# Mutating a minibinder against a hydrogenase maturation protease

The starting design was a helical minibinder of 69 residues, modelled against a hydrogenase maturation protease from Desulfobulbus.

Target sequence: MHISHKTNTLSFTPAVVIFGCGNVLLGDDGFGPAVITRLLDFNLPASVSTVDVGTGIREYLLDYLMLPELRPAFLIVIDVDVEGDGPPGEVRVCSPVDLPARKIHDFSLHQFPTVNLLRELQEVTGVPVAVLLARPPVPMDGFGLELSPVIAAAVEPACQQICRLIAPFVAPEAVLS

Starting binder: MVEKLKQAIEKLKEYSQAQIEGIFITLKELIDEEGVGFFYDSDLEDAEESKDWFISRLEELLEYFEERQ

Computed backbone of the complex, before any changes:
């Protein structure tokens, strides 16, 4: 038996990273963080990392572009889509390359370059990216702590969709919860 | 304003450090609209360094507005 008592384990990168984007003071812009909070009850395996990134996703994406050792096997980004064509409350999943050019503006109303950076990450590194979007009623409210009824109702379906998306990347017994 | 400050303080206590930037920018805009220059842009750095400091500053501001109700 060859057991080493000195094992140099550098770091363990999660198989899946899930980012919730948005500002919790701005009504439906808090959808991403709300999904992250709800996912805490799902007992996801340690290989899945859920992160409330607030308005700061750009720093994470730049780290992935520069540092291969940080890259997950799969990235999920959760946000609202104020320019979508679907009915309010609709949850849809797409790839960054499927977003139209007129949606090069930020996912929340404040960050224009994020769609471009997600496309670049996917193209340069090969990391698959799924974008989960909820369609809010428009115009979105300003200051507000609560999700609209249709966006609040979308949180659970979003979590269920995320569980389906991550299933290929996690051990079978981890997804039975 | 009093109600908005109470609500923001509650959110700061509930949510992660990642929410501080968005909350700071939102509140600074609201406070500036009231004509009260309480925060400078550079205070964001202090708020991101210490959530407890930021909450304390907001509680001071809450007292200010409560005294003027």
């Amino acid at each position: 038996m060859h057991i080493s008592h000195k094992t140099n384990t550098l770091s363990f990168t999660p198989a899946v990273v899930i980012f919730g984007c948005g500002n919790v003071l701005l009504g439906d812009d808090g959808f991403g963080p709300a999904v992250i909070t709800r996912l805490l009850d799902f007992n996801l395996p340690a290989s899945v990392s859920t992160v409330d990134v607030g308005t700061g996703i750009r720093e994470y994406l730049l780290d992935y572009l520069m540092l291969p050792e940080l890259r997950p096997a799969f990235l999920i980004v959760i946000d609202v889509d104020v320019e979508g064509d679907g009915p309010p409350g609709e949850v849809r999943v797409c790839s960054p390359v499927d977003l139209p050019a007129r949606k090069i503006h930020d996912f929340s109303l404040h960050q224009f370059p994020t769609v471009n950076l997600l496309r670049e990450l996917q193209e340069v590194t090969g990391v698959p990216v799924a974008v989960l979007l909820a369609r809010p009623p428009v115009p979105m409210d300003g200051f507000g702590l609560e999700l609209s009824p249709v966006i609040a109702a979308a949180v659970e379906p979003a979590c269920q969709q995320i569980c389906r998306l991550i299933a290929p990347f996690v051990a079978p017994e981890a997804v039975l919860s | 304003m009093v109600e908005k400050l109470k609500q923001a303080i509650e959110k700061l206590k509930e949510y992660s450090q990642a929410q501080i930037e968005g909350i700071f920018i939102t509140l600074k805009e609201l406070i500036d609209e009231e004509g009260v220059g309480f925060f400078y842009d550079s205070d964001l750095e202090d708020a991101e360094e210490s959530k407890d400091w930021f909450i304390s500053r907001l509680e001071e501001l809450l007292e200010y507005f409560e005294e003027r109700q």

The binder met a site made mostly of loops with its first two helices and the loop joining them. The first helix lay against the target's Val24, Leu25, Phe143 and Leu145. The second shared that hydrophobic patch and, together with the joining loop, hydrogen bonded to the target's Gly22, Asn23, Val24, Asp52 and Thr55.

All structures here were predicted, and every binding outcome was computed from their interfaces rather than measured. Each round mutated the best design so far, and the mutations were carried forward only if the variant outranked it.

## Round 1: Gln7 to Lys, Tyr15 to Ala, Ser16 to Ala

With these mutations, predicted binding got much worse, and no reliable pose emerged. Gln7 had rested on the target's Phe143 and Leu145, while in the loop Tyr15 had covered the target's Val24 and Ser16 had hydrogen bonded to its Asp52. Alanine offers neither a ring nor a hydroxyl, but no single mutation could be blamed.

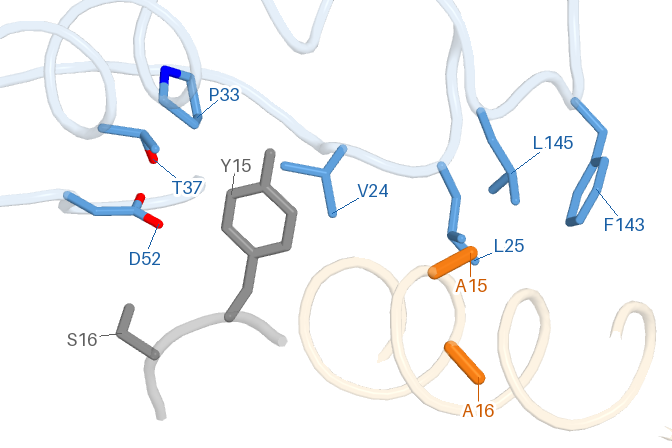
Tyr15 to Ala and Ser16 to Ala, overlaid on the earlier pose near the target's Val24 and Asp52, with old side chains gray, new ones orange and target residues blue. In every panel, a dashed line is a polar contact in that particular model; the description keeps to bonds found in a majority of the models.

## Round 2: Gln19 to Arg, Thr26 to Ile, Leu30 to Ile

Modelled binding was far weaker than that of the best design so far, with no dependable placement. In the second helix, Gln19 had hydrogen bonded to the target's Asp52 and the backbone of its Gly22 and Val24, a network arginine may be too long to reproduce. Isoleucine removed the Thr26 hydroxyl that bonded to the target's Asn23, and reshaped the side chain at 30 that had met its Phe143.

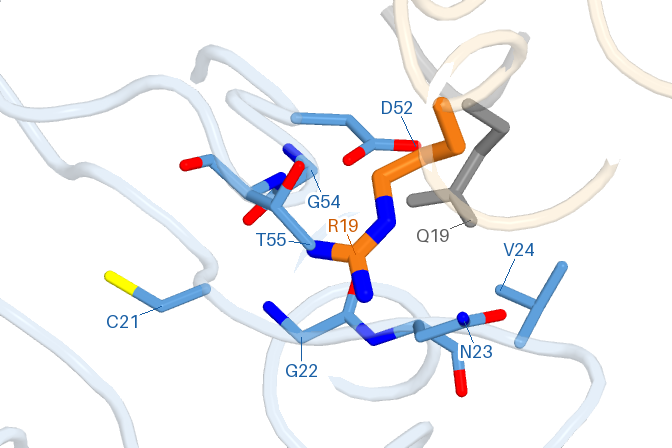
Gln19 to Arg, overlaid on the earlier pose beside the target's Gly22, Val24 and Asp52.

## Round 3: Lys4 to Ser, Glu21 to Gln, Leu27 to Phe

This set seemed to hurt predicted binding badly and left the pose uncertain. Lys4 had reached the target's Phe143, Glu21 had hydrogen bonded to its Thr55, and Leu27 had leaned on its Leu25. Serine's shortness, the lost charge or phenylalanine's bulk could each have mattered.

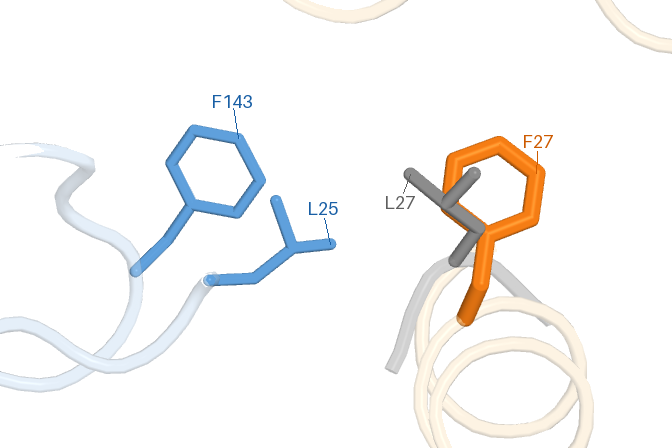
Leu27 to Phe, overlaid on the earlier pose near the target's Leu25 and Phe143.

## Round 4: Gln7 to Asn, Ile23 to Val

This variant was predicted to be a much poorer binder than the best design so far. Asn7 still met the target's Phe143 and Leu145, Val23 still met its Leu25, and the binder's Lys11 gained a hydrogen bond to the target's Leu145 backbone. Both side chains had lost a carbon, but the contacts did not explain the drop.

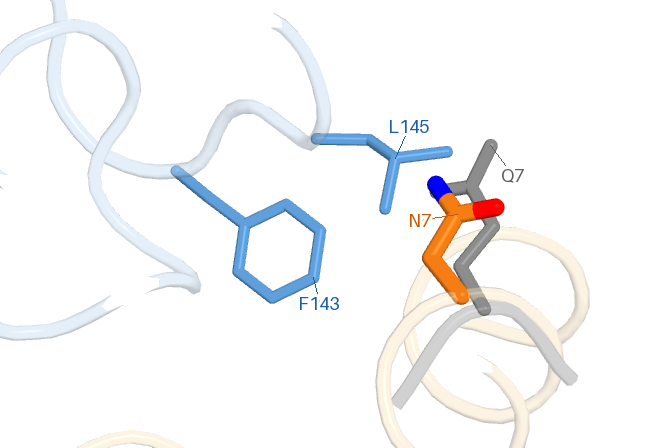
Gln7 to Asn beside the target's Phe143 and Leu145.

## Round 5: Gln19 to Lys, Glu21 to Asn, Leu30 to Glu

When it came to this trio, computed binding fell sharply and the binder found no convincing position. Lysine can donate hydrogen bonds but, unlike Gln19, cannot accept them. Asn21 had less reach toward the target's Thr55, and Glu30 put a charge where leucine had lain against the target's Phe143.

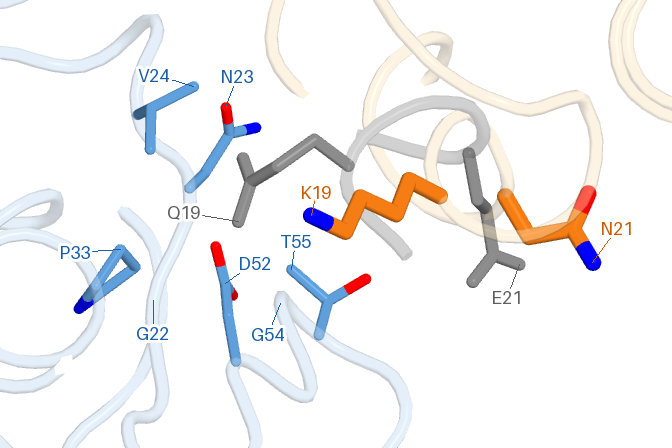
Gln19 to Lys and Glu21 to Asn near the target's Gly22, Asp52 and Thr55.

## Round 6: Ala18 to Pro, Gly22 to Ala

Expected binding fell far below that of the best design so far. Early in the second helix, Pro18 lost alanine's contact with the target's Val53, and Ala22 only grazed the target's Asn23, to which glycine's backbone had bonded. The binder's Gln19 traded the backbone of the target's Gly22 and Val24 for that of its Asp52 and Val53, and the binder's Ala8 left the target's Leu25. Added bulk may have pushed the helix out of place.

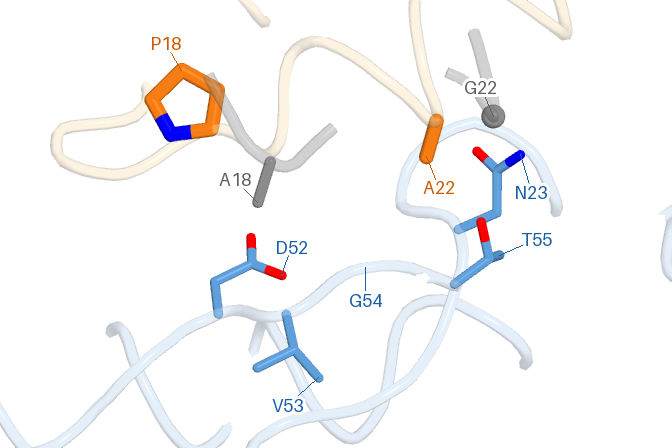
Gly22 to Ala and Ala18 to Pro near the target's Asn23, Val53 and Thr55.

## Round 7: Ser16 to Asp, Gln19 to Glu

In the predictions, this pair appeared very damaging, and no trustworthy complex formed. Both original residues had hydrogen bonded to the target's Asp52. Their acidic replacements would be expected to repel it, and glutamate lacks the amide that can donate to backbone carbonyls.

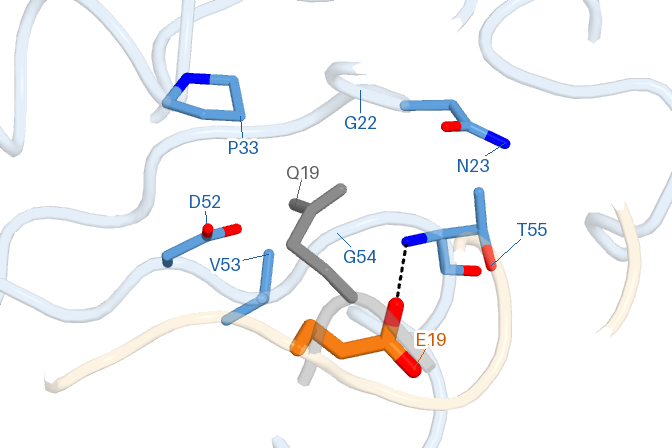
Gln19 to Glu near the target's Gly22, Asn23 and Asp52.

## Round 8: Lys4 to Met, Ala8 to Val, Leu27 to Pro

The result was likely a far poorer binder, with no settled pose in the model. Lys4 had touched the target's Phe143, and Ala8 and Leu27 its Leu25. Proline inside the second helix probably disturbed the backbone, though the two mutations in the first helix could also have contributed.

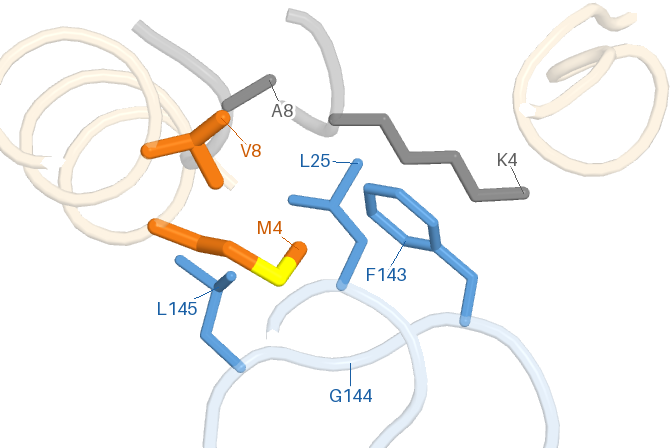
Ala8 to Val and Lys4 to Met near the target's Leu25 and Phe143.

## Round 9: Lys4 to Glu, Ala8 to Gly, Lys11 to Glu

Here predicted binding worsened greatly, and the binder could not be placed reliably. The lysines had lain along the target's hydrophobic patch, Lys4 on Phe143 and Lys11 on Val24, Leu25 and Leu145. Glutamate offers less hydrocarbon for such packing, while glycine removed the methyl that met the target's Leu25 and may have loosened the first helix.

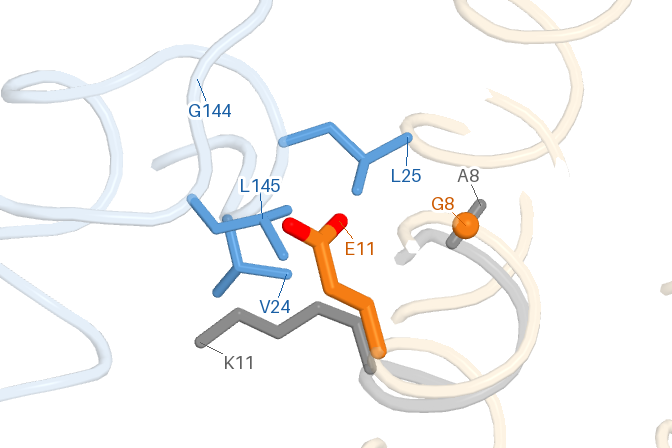
Lys11 to Glu and Ala8 to Gly, overlaid on the earlier pose near the target's Val24, Leu25 and Leu145.

## Round 10: Tyr15 to Phe, Ser16 to Asp, Ala18 to Val

Modelled binding was much weaker than for the best design so far. Phe15 kept tyrosine's contact with the target's Val24, but Asp16 lost serine's hydrogen bond to its Asp52. Val18 lay against that aspartate instead of the target's Val53. Charge repulsion and crowding were both plausible causes.

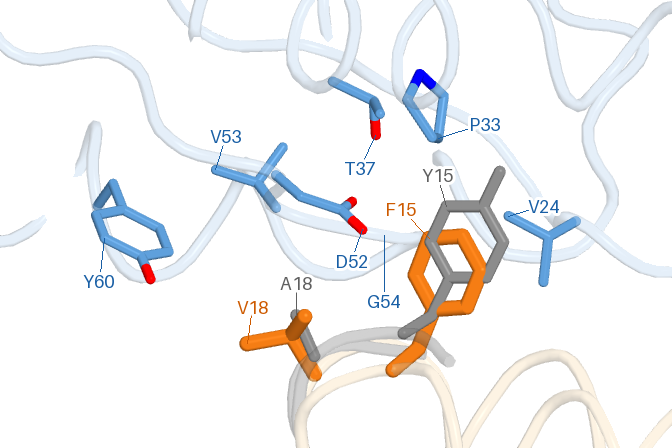
Ala18 to Val and Tyr15 to Phe near the target's Val24, Asp52 and Val53.

## Round 11: Gln7 to Lys, Glu14 to Lys, Leu61 to Ala

These mutations seemed to help predicted binding, and all three were carried forward. Lys7 kept the contact with the target's Leu145 but gave up its Phe143. The binder's Lys11 left the target's Leu25 and bonded to its Leu145 backbone, while the binder's Ser16 settled against the target's Asp52.

Positions 14, in the first helix, and 61, in the fourth, had no lasting target contact before or after. A more positive binder might suit this acidic target, but no mutation was isolated, and the new Lys11 bond had also appeared in round 4.

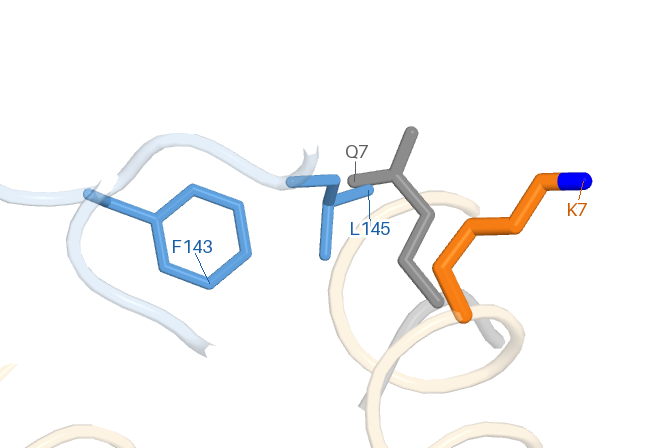
Gln7 to Lys beside the target's Phe143 and Leu145.

## Round 12: Ala18 to Gly, Glu48 to Leu

In the model, this variant was likely on par with the best design so far, and it was not kept. Where alanine had rested on the target's Val53, Gly18 only brushed the stretch from Asp52 to Thr55, and the binder's Ser16 stopped packing against the target's Asp52. Position 48, in the third helix, stayed clear of the target. The methyl at 18 appeared dispensable.

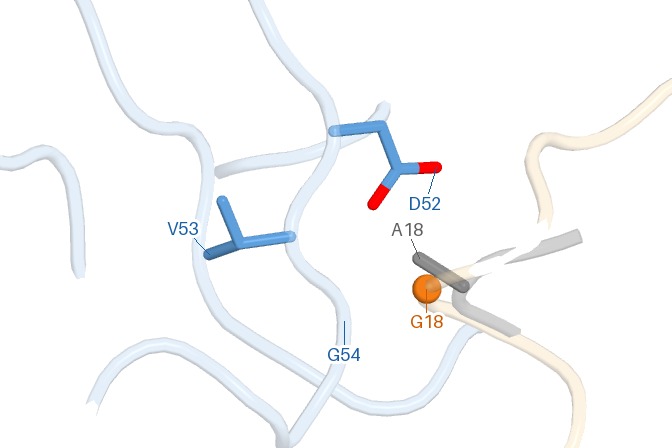
Ala18 to Gly beside the target's Asp52, Val53 and Gly54.

## Round 13: Lys4 to Arg, Gly22 to Ala, Leu30 to Met

With this combination, computed binding got far worse. Arg4 and Met30 both stayed on the target's Phe143, and Ala22 kept the backbone bond to its Asn23 while adding packing there. However, the binder's Glu21 lost its bond to the target's Thr55, and its Ser16 no longer lay against the target's Asp52. As in round 6, a methyl at 22 may have displaced the helix.

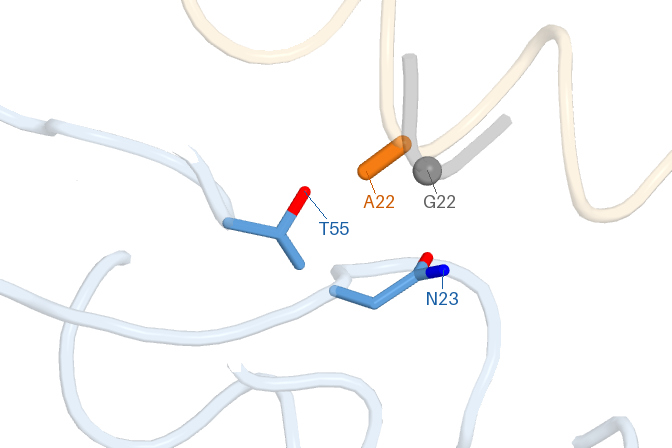
Gly22 to Ala beside the target's Asn23 and Thr55.

## Round 14: Ala18 to Asn, Ile23 to Ser, Leu27 to Ile

Predicted binding lay far below that of the best design so far, without a credible pose. Ile23 had covered the target's Val24 and Leu25, a job poorly suited to small, polar serine. Asn18 added bulk where alanine had met the target's Val53, and Ile27 changed the branching of another partner of its Leu25.

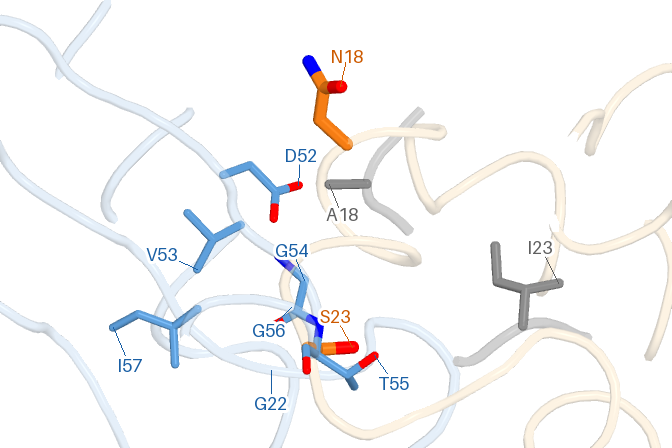
Ala18 to Asn and Ile23 to Ser, overlaid on the earlier pose near the target's Gly22, Val53 and Thr55.

## Round 15: Tyr15 to Phe, Gln19 to Leu, Ile23 to Tyr

This set appeared to harm modelled binding severely, leaving the placement unresolved. Leucine could make none of Gln19's side-chain hydrogen bonds, and tyrosine may have been too large for Ile23's place on the target's Val24 and Leu25. Phe15 retained the ring that had touched the target's Val24 and Pro33.

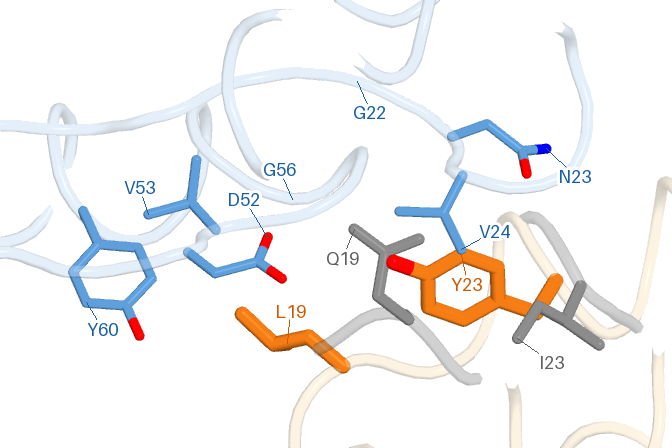
Gln19 to Leu and Ile23 to Tyr, overlaid on the earlier pose near the target's Asn23, Val24 and Asp52.

## Round 16: Ser16 to Ala, Glu29 to Asn, Glu66 to Lys

This variant was predicted to be a poorer binder than the best design so far. Ala16 lay against the target's Asp52 as serine had, and the binder's Lys11 regained the target's Leu25. Positions 29 and 66, in the second and fourth helices, made no steady target contact. The missing hydroxyl may have mattered, but the contacts gave no clear answer.

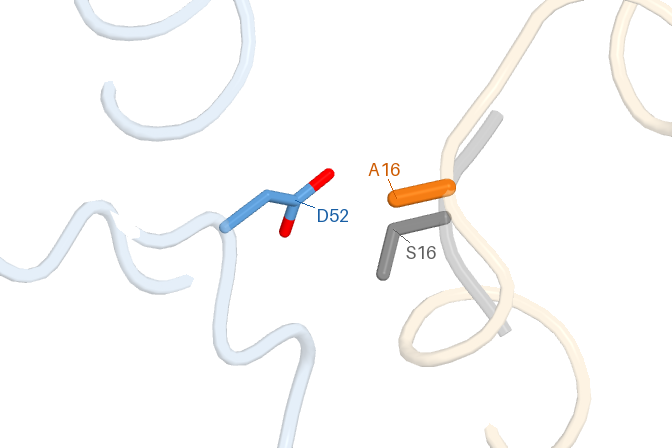
Ser16 to Ala beside the target's Asp52.

## Round 17: Lys11 to Ala, Gln19 to Asn, Ile23 to Leu

Expected binding dropped steeply with these mutations. Ala11 lost lysine's bond to the target's Leu145 backbone and hardly reached the hydrophobic patch, while Leu23 kept the target's Leu25 but not its Val24. Asn19 abandoned glutamine's network and rested on the target's Gly56.

The binder's Gln17 and Ala18 backbone now bonded to the target's Asp52, and its Glu21 let go of the target's Thr55. The shorter side chains probably allowed the binder to slip.

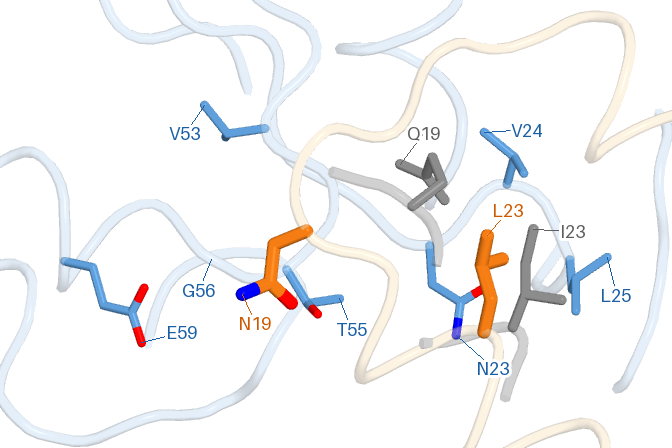
Gln19 to Asn and Ile23 to Leu near the target's Val24, Leu25 and Gly56, with the old binder overlaid on the new pose.

## Round 18: Tyr15 to Ala, Ala18 to Gly

Predicted binding was better than that of the best design so far, and both mutations were kept. Ala15 gave up tyrosine's contacts with the target's Val24 and Pro33. Gly18 exchanged packing on the target's Val53 for a backbone-to-backbone hydrogen bond with its Thr55.

Glycine had made no such bond in round 12, with tyrosine still present, so trimming both positions may have allowed a closer approach. Alanine at 15 had also appeared in round 1, but there without Gly18 or Ser16.

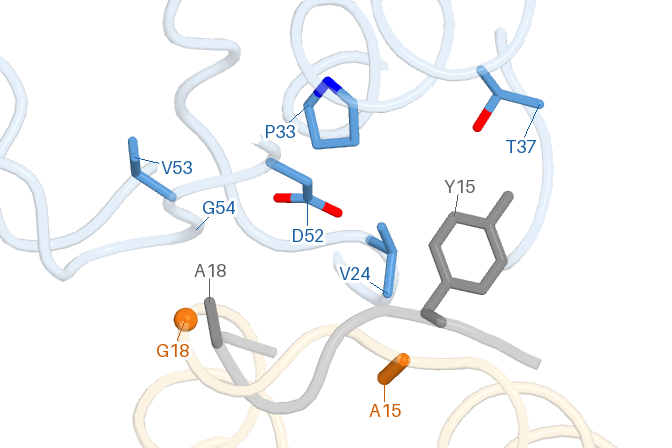
Ala18 to Gly and Tyr15 to Ala near the target's Val24, Pro33 and Val53.

## The final design

The best design overall came from round 18 and carried Gln7 to Lys, Glu14 to Lys, Tyr15 to Ala, Ala18 to Gly and Leu61 to Ala. It was predicted to bind far better than the start, with a confidently modelled interface. Its Ser16 bonded to the target's Asp52 backbone, and its Ile25 touched the target's Leu109.

Final binder: MVEKLKKAIEKLKKASQGQIEGIFITLKELIDEEGVGFFYDSDLEDAEESKDWFISRLEEALEYFEERQ

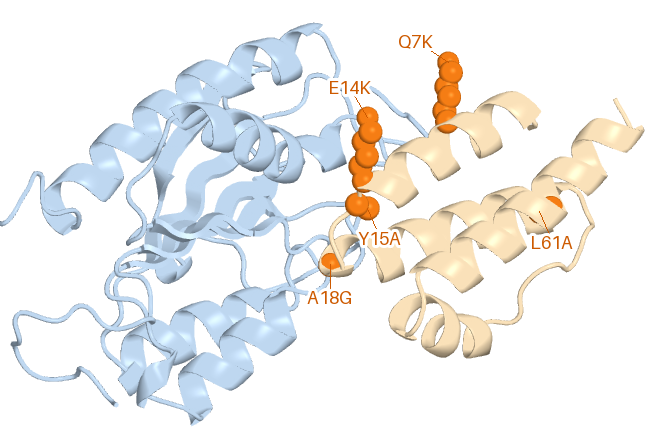
The final complex, with the target pale blue, the binder pale orange and side chains that differ from the start as orange spheres.

## What this target wants

The predictions favored a closely fitted polar center: binder Gln19 linking the target's Gly22, Val24 and Asp52, supported by Ser16 on Asp52, Glu21 on Thr55 and Thr26 on Asn23. They favored glycine at binder positions 18 and 22, where the backbone itself bonded to the target, with Gly18 accompanied by a small residue at 15.

Over the target's Val24, Leu25, Phe143 and Leu145, they favored long lysines at binder positions 4, 7 and 11, together with aliphatic Ala8, Ile23, Leu27 and Leu30.

They disfavored variants that replaced Gln19, put acids near the target's Asp52, enlarged positions 18 or 22, altered Ile23 or placed proline in the second helix. Because mutations always came in groups, these preferences remain inferences about the individual positions.